The target is a small CsbD family protein from Nitrospira, and the binder is an antibody Fv with one heavy and one light chain.

Target sequence: MYNEDQFYGNWKQLKGALKENWGEFTDDDLLAIEGRTDRFEGKLQERYGERKEEVRAWVDEWLENHPYDARDQKN

Starting binder: VH: EVQLLESGGGLVQPGGSLRLSCAASGFDLDKFPMNWVRQAPGKGLEWVSSIAANTDKTYYADSLKGRFTISRDNSKNTLYLQMNSLRAEDTAVYYCARGTILALDIWGQGTLVTVSS VL: QSVLTQPPSASGTPGQRVTISCTGTSSNIRRGRFFSWYQQLPGTAPKLLIYGENFRSSGVPNRFSGSKSGTSASLAISGLRSEDFADYYCGTSDNNSGIRVFGGGTRLEIK

In silico complex, binder last:
Amino acid sequence: MYNEDQFYGNWKQLKGALKENWGEFTDDDLLAIEGRTDRFEGKLQERYGERKEEVRAWVDEWLENHPYDARDQKN
Amino acid sequence: EVQLLESGGGLVQPGGSLRLSCAASGFDLDKFPMNWVRQAPGKGLEWVSSIAANTDKTYYADSLKGRFTISRDNSKNTLYLQMNSLRAEDTAVYYCARGTILALDIWGQGTLVTVSS
Amino acid sequence: QSVLTQPPSASGTPGQRVTISCTGTSSNIRRGRFFSWYQQLPGTAPKLLIYGENFRSSGVPNRFSGSKSGTSASLAISGLRSEDFADYYCGTSDNNSGIRVFGGGTRLEIK
Repeated sequence: MYNEDQFYGNWKQLKGALKENWGEFTDDDLLAIEGRTDRFEGKLQERYGERKEEVRAWVDEWLENHPYDARDQKN
Repeated sequence: EVQLLESGGGLVQPGGSLRLSCAASGFDLDKFPMNWVRQAPGKGLEWVSSIAANTDKTYYADSLKGRFTISRDNSKNTLYLQMNSLRAEDTAVYYCARGTILALDIWGQGTLVTVSS
Repeated sequence: QSVLTQPPSASGTPGQRVTISCTGTSSNIRRGRFFSWYQQLPGTAPKLLIYGENFRSSGVPNRFSGSKSGTSASLAISGLRSEDFADYYCGTSDNNSGIRVFGGGTRLEIK
């Protein structure tokens, strides 16, 4: 299960990577998610259904390789 | 049913060019990373190139040194590999493969390219 | 670019269990890389068996399984059958790029 802060803080890059690797997500889906894990889970279920666990496994590993420090996001 | 069918292989002289095609059916190839993988006679699998889902972002094995170009035509649901400056070591069966980032889950039966004088 | 090393051959008898190893650098095997295993029967195209954390491709019997530890990944085949005679390849993918790497392959013989 991915960390909500990491997901949100990395969303711009993650969105691009999702588009390149998990093409069932539409551009409208990706815009609507806005870095929110609850919205991502809804779109994930809609687009991938039975295969959603594959996408989750990839997102977990992707986020572990893209560390997020909340201090970097503050002024 | 999901299928990939390669074509365009054949005999070509060193220095020549050849374009391979891979027709996809049963899925929209623009939605998946697509790959070319080759296998020289009696040898193992060698990844050649890939193109990302939804974009024109491409990747190539270093050994190709810019001689090959992967592309796709979404209106024909077809993947291509343009091979230039062919060498004897390019002799192989070339497979088209559909990817997820996790694995290559659908493979064609391959098309043979023979580079010989 | 990383290299994946597999033994060139393995063997077993019907009903037994064998493992096929795949060893690479820490960048091949570590977190952020996904392993996959492919079976190639004589004269045929490769077929996906096992991938990711332990996902099994559709139609693949559960006697095929995969594992990862340190810089090594393994394919285990239990209840060996004569139809398991094939070449087996491991592969990795980079979750930051579209680049893929295959091992050299292992020929499994059933004696």

The site has two parts: a helix end and its adjoining loop, from K19 to F25, and a helical stretch from R51 to N65, followed by H66. It mixes acidic side chains with the tryptophans W22, W58 and W62. Numbering is sequential along each chain and follows no antibody scheme. Binder residues are marked heavy-chain or light-chain, and unmarked residues belong to the target. All structures are computed models, and every binding outcome is a prediction drawn from them rather than a measurement. Each mutant is compared with the template, the best design up to that point, which is initially the starting binder.

The first mutant changes K to F at heavy-chain position 31, in CDR-H1, where the lysine rests against G23 and shares a backbone hydrogen bond with it. The predicted consequence for complex formation is a loss. Phenylalanine keeps both interactions and also reaches E24, so the contacts alone do not explain the decline.

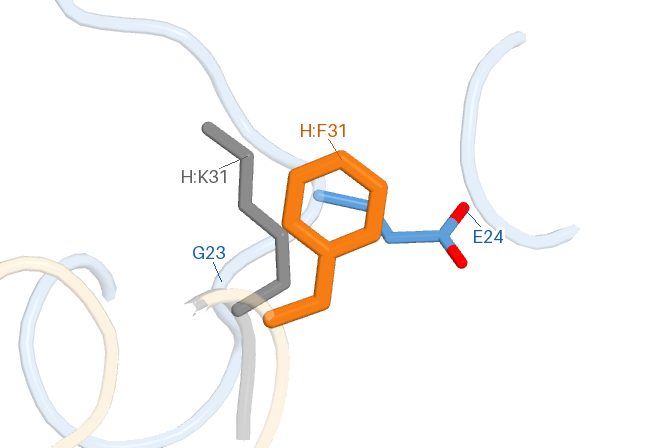
Heavy-chain K to F at position 31 beside G23 and E24, with the old side chain gray, the new one orange and target residues blue. Dashes in these pictures mark polar contacts in a single prediction; the description keeps to bonds found in a majority of the models.

The next mutant pairs L to I at heavy-chain position 102 with N to R at light-chain position 95. The leucine, in CDR-H3, lies against W22, E54 and W58, while the asparagine, in CDR-L3, only grazes W58, E61, W62 and N65. The complex is predicted to form less readily. Isoleucine loses E54, heavy-chain I101 loses W22, and arginine finds no lasting partner. Either mutation could be responsible.

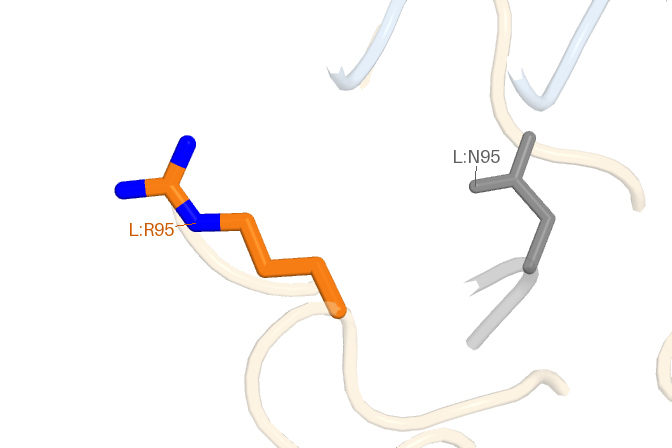
Light-chain N to R at position 95, with the old binder laid onto the new pose and no target residue near enough to draw.

Heavy-chain position 31, the contact with G23, is now changed from K to I. Predicted binding moves neither up nor down appreciably. Isoleucine still touches G23 but loses the backbone hydrogen bond, and heavy-chain R98 no longer lies close to the like-charged R51. These effects may offset each other.

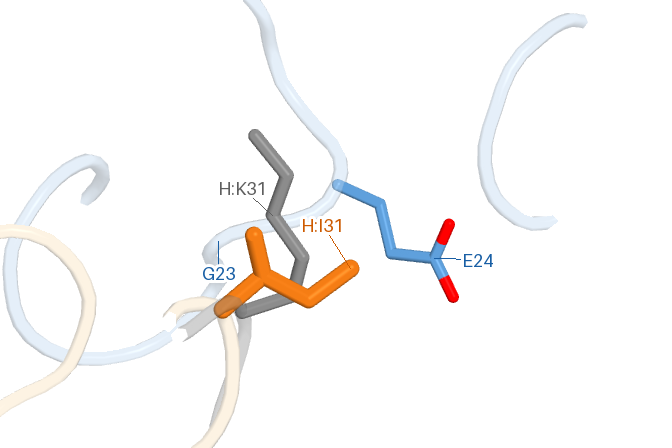
Heavy-chain K to I at position 31, with G23 and E24.

A to P at heavy-chain position 53 is combined with E to D at light-chain position 53. The alanine, in CDR-H2, touches E20 and hydrogen-bonds to it backbone to backbone; the glutamate has no persistent contact. The binder is expected to hold the target far less firmly. No reliable binding geometry emerges. Proline lacks an amide hydrogen and could disrupt the backbone pairing, although its effect is not isolated.

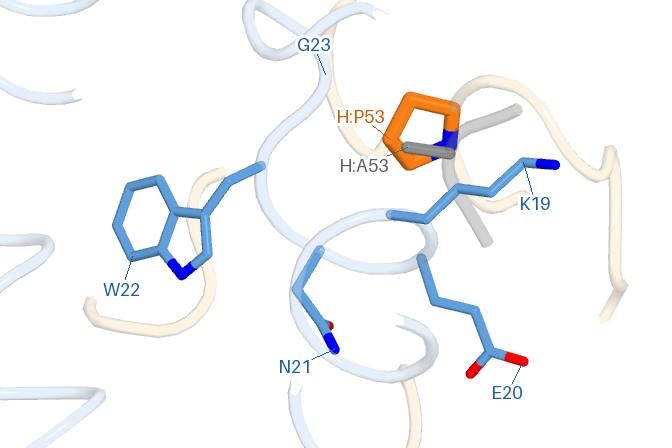
Heavy-chain A to P at position 53, with K19 through G23.

Heavy-chain position 102, which contacts W22, E54 and W58, is changed from L to K alone. A large loss of affinity is predicted, and the model cannot place the binder with confidence. Despite the nearby E54, a charge is probably costly between tryptophan rings, where leucine seems to fit well.

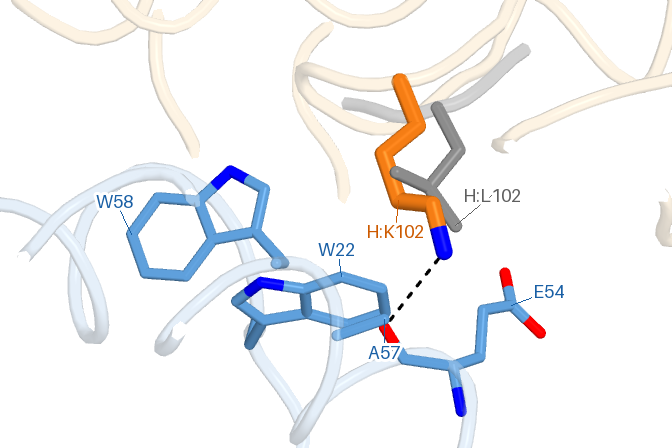
Heavy-chain L to K at position 102, with W22, E54, A57 and W58.

N to Y at heavy-chain position 54 accompanies F to N at light-chain position 55. The asparagine touches K19 and hydrogen-bonds to its backbone, while the phenylalanine, in CDR-L2, covers E53, E54 and A57. Per the model, the pair severely impairs recognition, leaving the arrangement of the complex uncertain. Both parts of the site are disturbed at once, so the cause cannot be assigned.

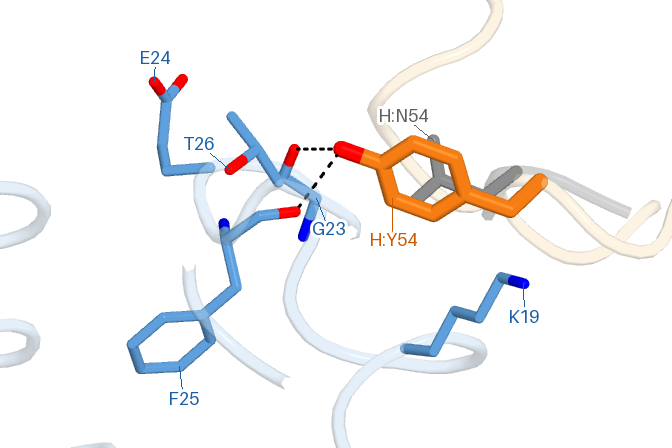
Heavy-chain N to Y at position 54, with K19 and G23 through T26.

Another mutant carries N to D at heavy-chain position 54, the partner of the K19 backbone, and D to Y at heavy-chain position 105, which brushes R51. The computed result is a large loss in complex formation, with no trustworthy pose. Aspartate cannot donate a hydrogen bond as asparagine does, and tyrosine removes a negative charge near R51; either may matter.

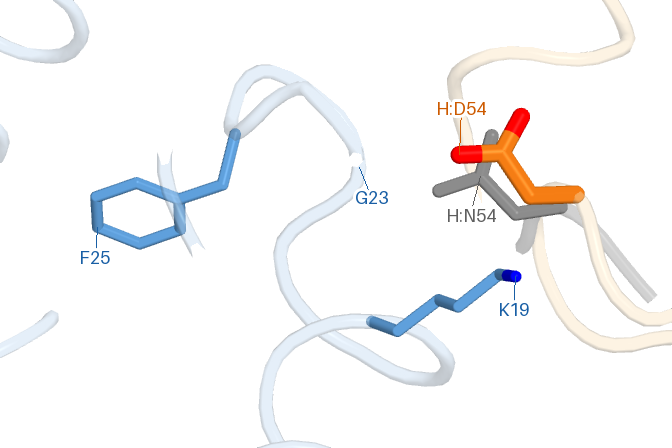
Heavy-chain N to D at position 54, laid onto the earlier design's pose, with K19, G23 and F25.

K to G at heavy-chain position 31, beside G23, is paired with F to P at light-chain position 34, whose ring extends from CDR-L1 over A57, W58 and E61. The complex is predicted to form much less readily, and its geometry is unresolved. Loss of the ring is a plausible cause, but both substitutions could also alter loop shape.

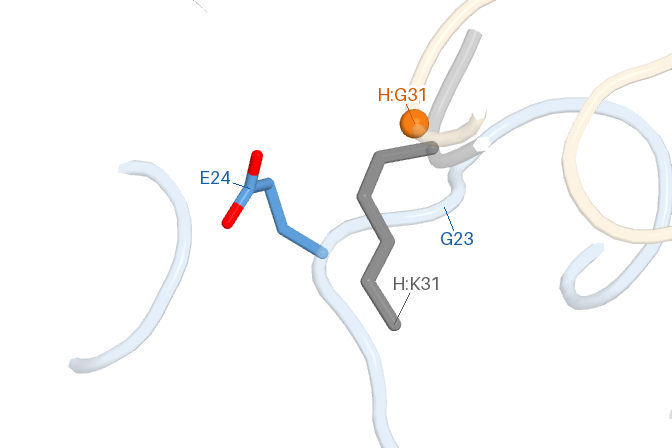
Heavy-chain K to G at position 31, with G23 and E24.

F to G at light-chain position 34 removes the side chain covering A57, W58 and E61, with no other mutation. Predicted binding falls steeply, and no dependable complex is obtained. This mutation suffices for a large loss, suggesting that the ring anchors the light chain on the helix.

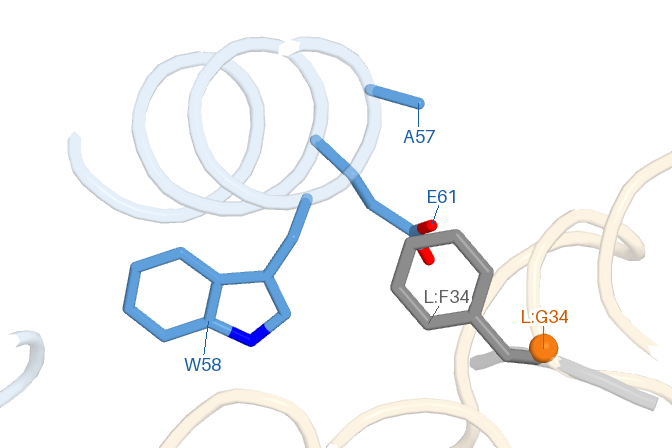
Light-chain F to G at position 34, with A57, W58 and E61.

Light-chain position 95, in marginal contact with W58, E61, W62 and N65, is changed from N to V. The binder is expected to hold the target more firmly. Valine settles against these same residues, probably because a compact nonpolar group suits the tryptophan surface better than a polar one. This mutant becomes the template.

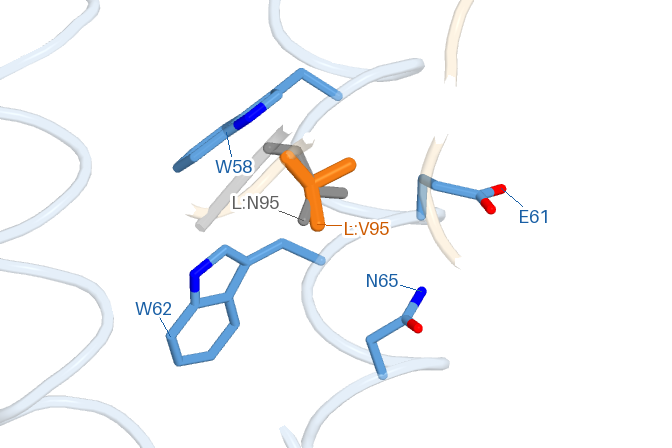
Light-chain N to V at position 95, with W58, E61, W62 and N65.

N to E at heavy-chain position 54 replaces the hydrogen-bonding partner of the K19 backbone. Predicted affinity drops sharply, and the binder has no well-defined placement. Tyrosine, aspartate and glutamate all accompany large losses here, though only glutamate is tested alone. The position likely needs both the size and the neutral amide of asparagine.

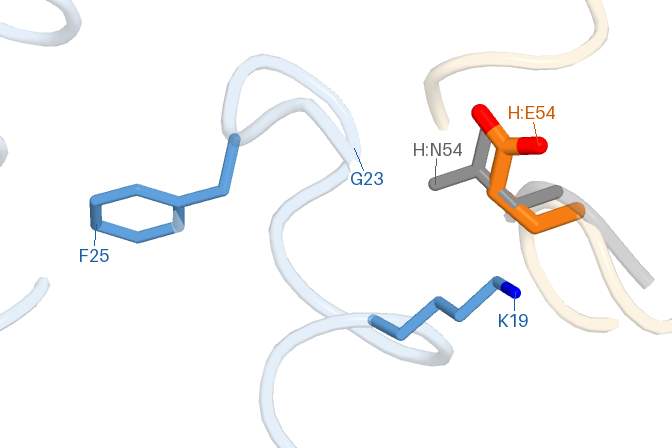
Heavy-chain N to E at position 54, with K19, G23 and F25.

I to W at heavy-chain position 101 enlarges a CDR-H3 residue nestled against N21, W22 and W58. The model indicates impaired recognition. Tryptophan keeps W58 and reaches E61 but leaves N21 and W22. Heavy-chain L102 also loses W22, light-chain F34 loses W58 and light-chain F55 loses A57, suggesting that the bulky ring pries its neighbors away.

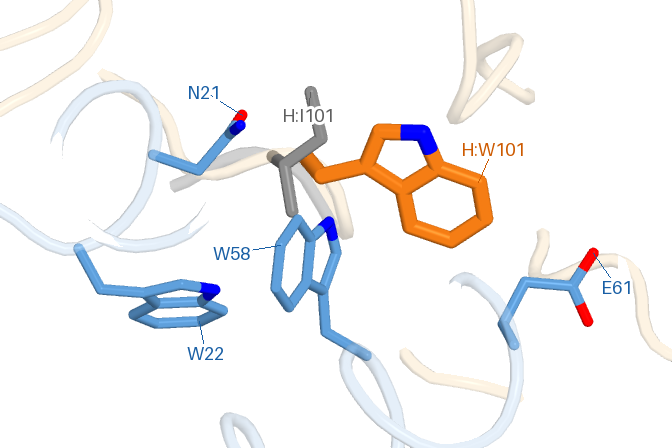
Heavy-chain I to W at position 101, with N21, W22, W58 and E61.

A to R at heavy-chain position 52 places a long cation where alanine touches E20. The predicted effect on complex formation is a loss. Arginine contacts E20 without forming a salt bridge, and heavy-chain K57, the existing ionic partner of E20, now also leans against it. The extra bulk and charge may simply crowd this spot.

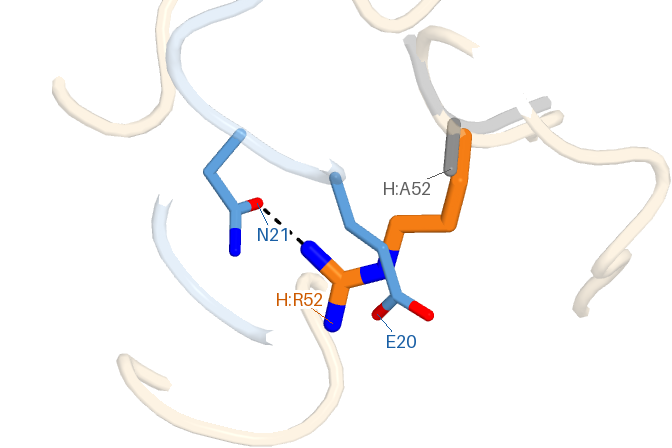
Heavy-chain A to R at position 52, with E20 and N21.

F to L at light-chain position 34 substitutes an aliphatic group for the ring over A57, W58 and E61. The modeled complex forms less readily. Leucine retains only E61, and a salt bridge gained between light-chain R31 and E64 does not compensate. The loss is milder than with glycine, consistent with a need for a broad, flat side chain.

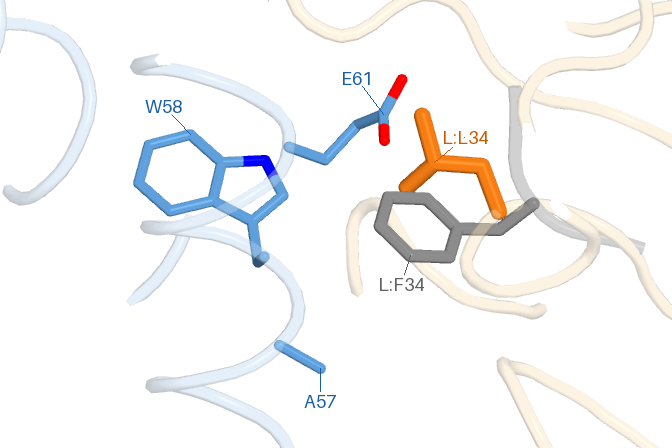
Light-chain F to L at position 34, with A57, W58 and E61.

E to R at light-chain position 53 is combined with G to L at light-chain position 98; neither original residue has a lasting target contact. Predicted binding rises. Arginine lies along A57 and D60 and forms a salt bridge with D60, while leucine just skims E20 and N21. Charge reversal beside an acidic helix is the likelier explanation, but it is not tested separately. Both mutations enter the template.

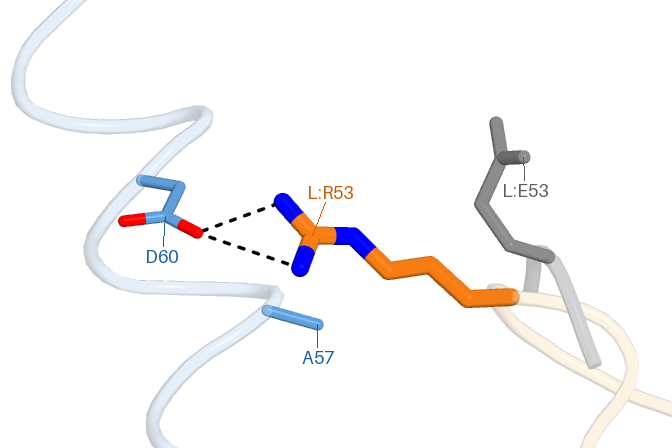
Light-chain E to R at position 53, with A57 and D60.

I to P at heavy-chain position 101 is paired with D to E at heavy-chain position 105. The isoleucine contacts N21, W22 and W58, and in this template the aspartate forms a salt bridge with R51. The binder is predicted to hold the target more firmly. Both new residues keep those interactions, and heavy-chain L102 regains contact with W58. However, glutamate approaches the like-charged E54, and light-chain V95 loses a hydrogen bond involving the backbone with W58. Proline may stiffen CDR-H3 in a suitable shape, although the credit cannot be divided. Both mutations are carried forward.

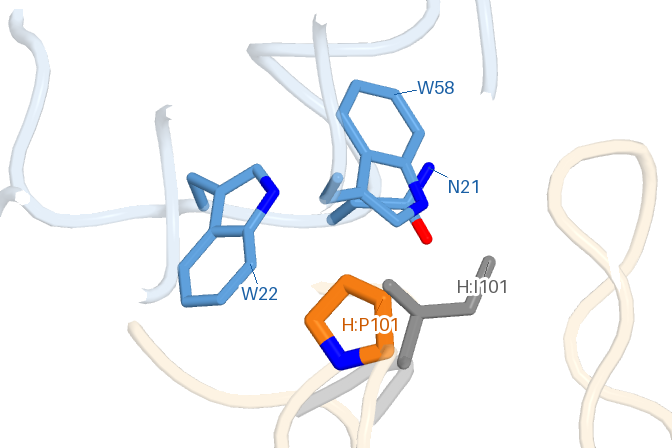
Heavy-chain I to P at position 101, with N21, W22 and W58.

G to L at light-chain position 32 adds a side chain to a CDR-L1 residue whose backbone hydrogen-bonds with E61. Predicted affinity is essentially unchanged. Leucine makes no persistent contact and light-chain V95 loses W58, but light-chain R33 gains a salt bridge with E61, perhaps compensating. The template is retained.

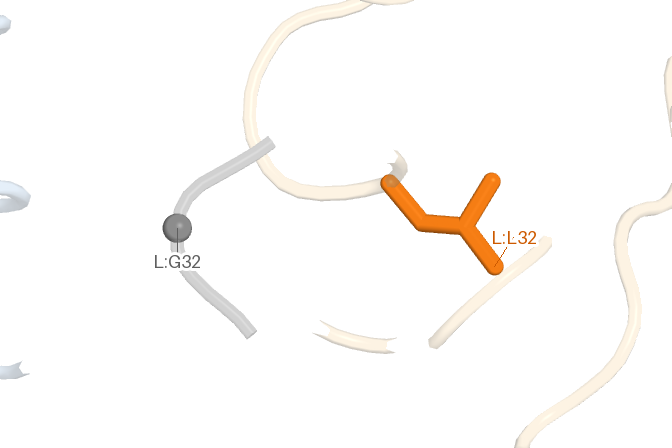
Light-chain G to L at position 32, with the old binder laid onto the new pose and no target residue near enough to draw.

Y to D at light-chain position 51 accompanies F to Y at light-chain position 55. The framework tyrosine touches and hydrogen-bonds to E54, and the phenylalanine covers E53, E54 and A57. Per the model, recognition remains about the same. Neither new residue keeps a stable contact, heavy-chain L102 loses W22 and W58, and light-chain R53 gives up its D60 salt bridge while gaining contact with E54. These contacts do not account for the neutral result, and the template stays as it is.

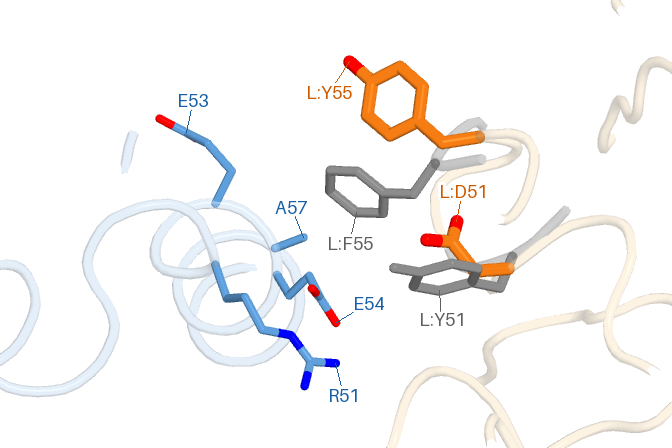
Light-chain Y to D at position 51 and F to Y at position 55, with R51, E53, E54 and A57.

The best design overall carries I to P at position 101 and D to E at position 105 in the heavy chain, together with E to R at position 53, N to V at position 95 and G to L at position 98 in the light chain. It is predicted to bind far better than the starting binder, and its interface is modeled with confidence.

Final binder: VH: EVQLLESGGGLVQPGGSLRLSCAASGFDLDKFPMNWVRQAPGKGLEWVSSIAANTDKTYYADSLKGRFTISRDNSKNTLYLQMNSLRAEDTAVYYCARGTPLALEIWGQGTLVTVSS VL: QSVLTQPPSASGTPGQRVTISCTGTSSNIRRGRFFSWYQQLPGTAPKLLIYGRNFRSSGVPNRFSGSKSGTSASLAISGLRSEDFADYYCGTSDVNSLIRVFGGGTRLEIK

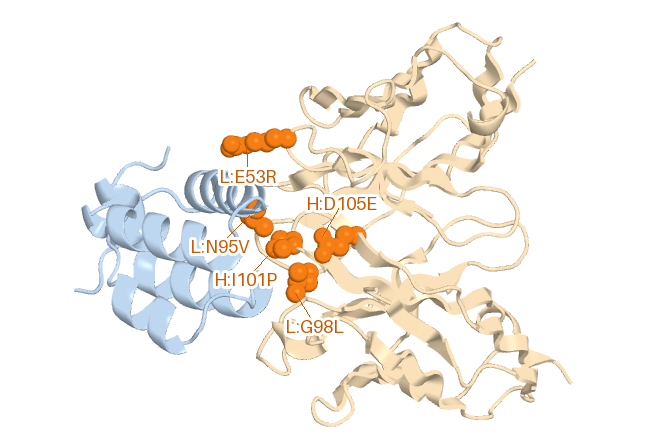
The whole final complex, with the target pale blue, the binder pale orange and side chains that differ from the start as orange spheres.

For this target, the predictions favor close nonpolar coverage of the tryptophans: an aromatic ring at light-chain position 34, valine at light-chain position 95, leucine at heavy-chain position 102 and a compact residue such as proline at heavy-chain position 101. Along K19 and E20, they favor alanine at heavy-chain position 52, asparagine at heavy-chain position 54 and probably an undisturbed backbone at heavy-chain position 53. At the rim, the best design matches charges, with light-chain R53 facing D60, heavy-chain K57 facing E20 and heavy-chain E105 facing R51, although none of these pairs is tested in isolation. The predictions argue against a positive charge at heavy-chain position 102, bulky residues at heavy-chain positions 31, 52 and 101, an acid at heavy-chain position 54 and a smaller side chain at light-chain position 34.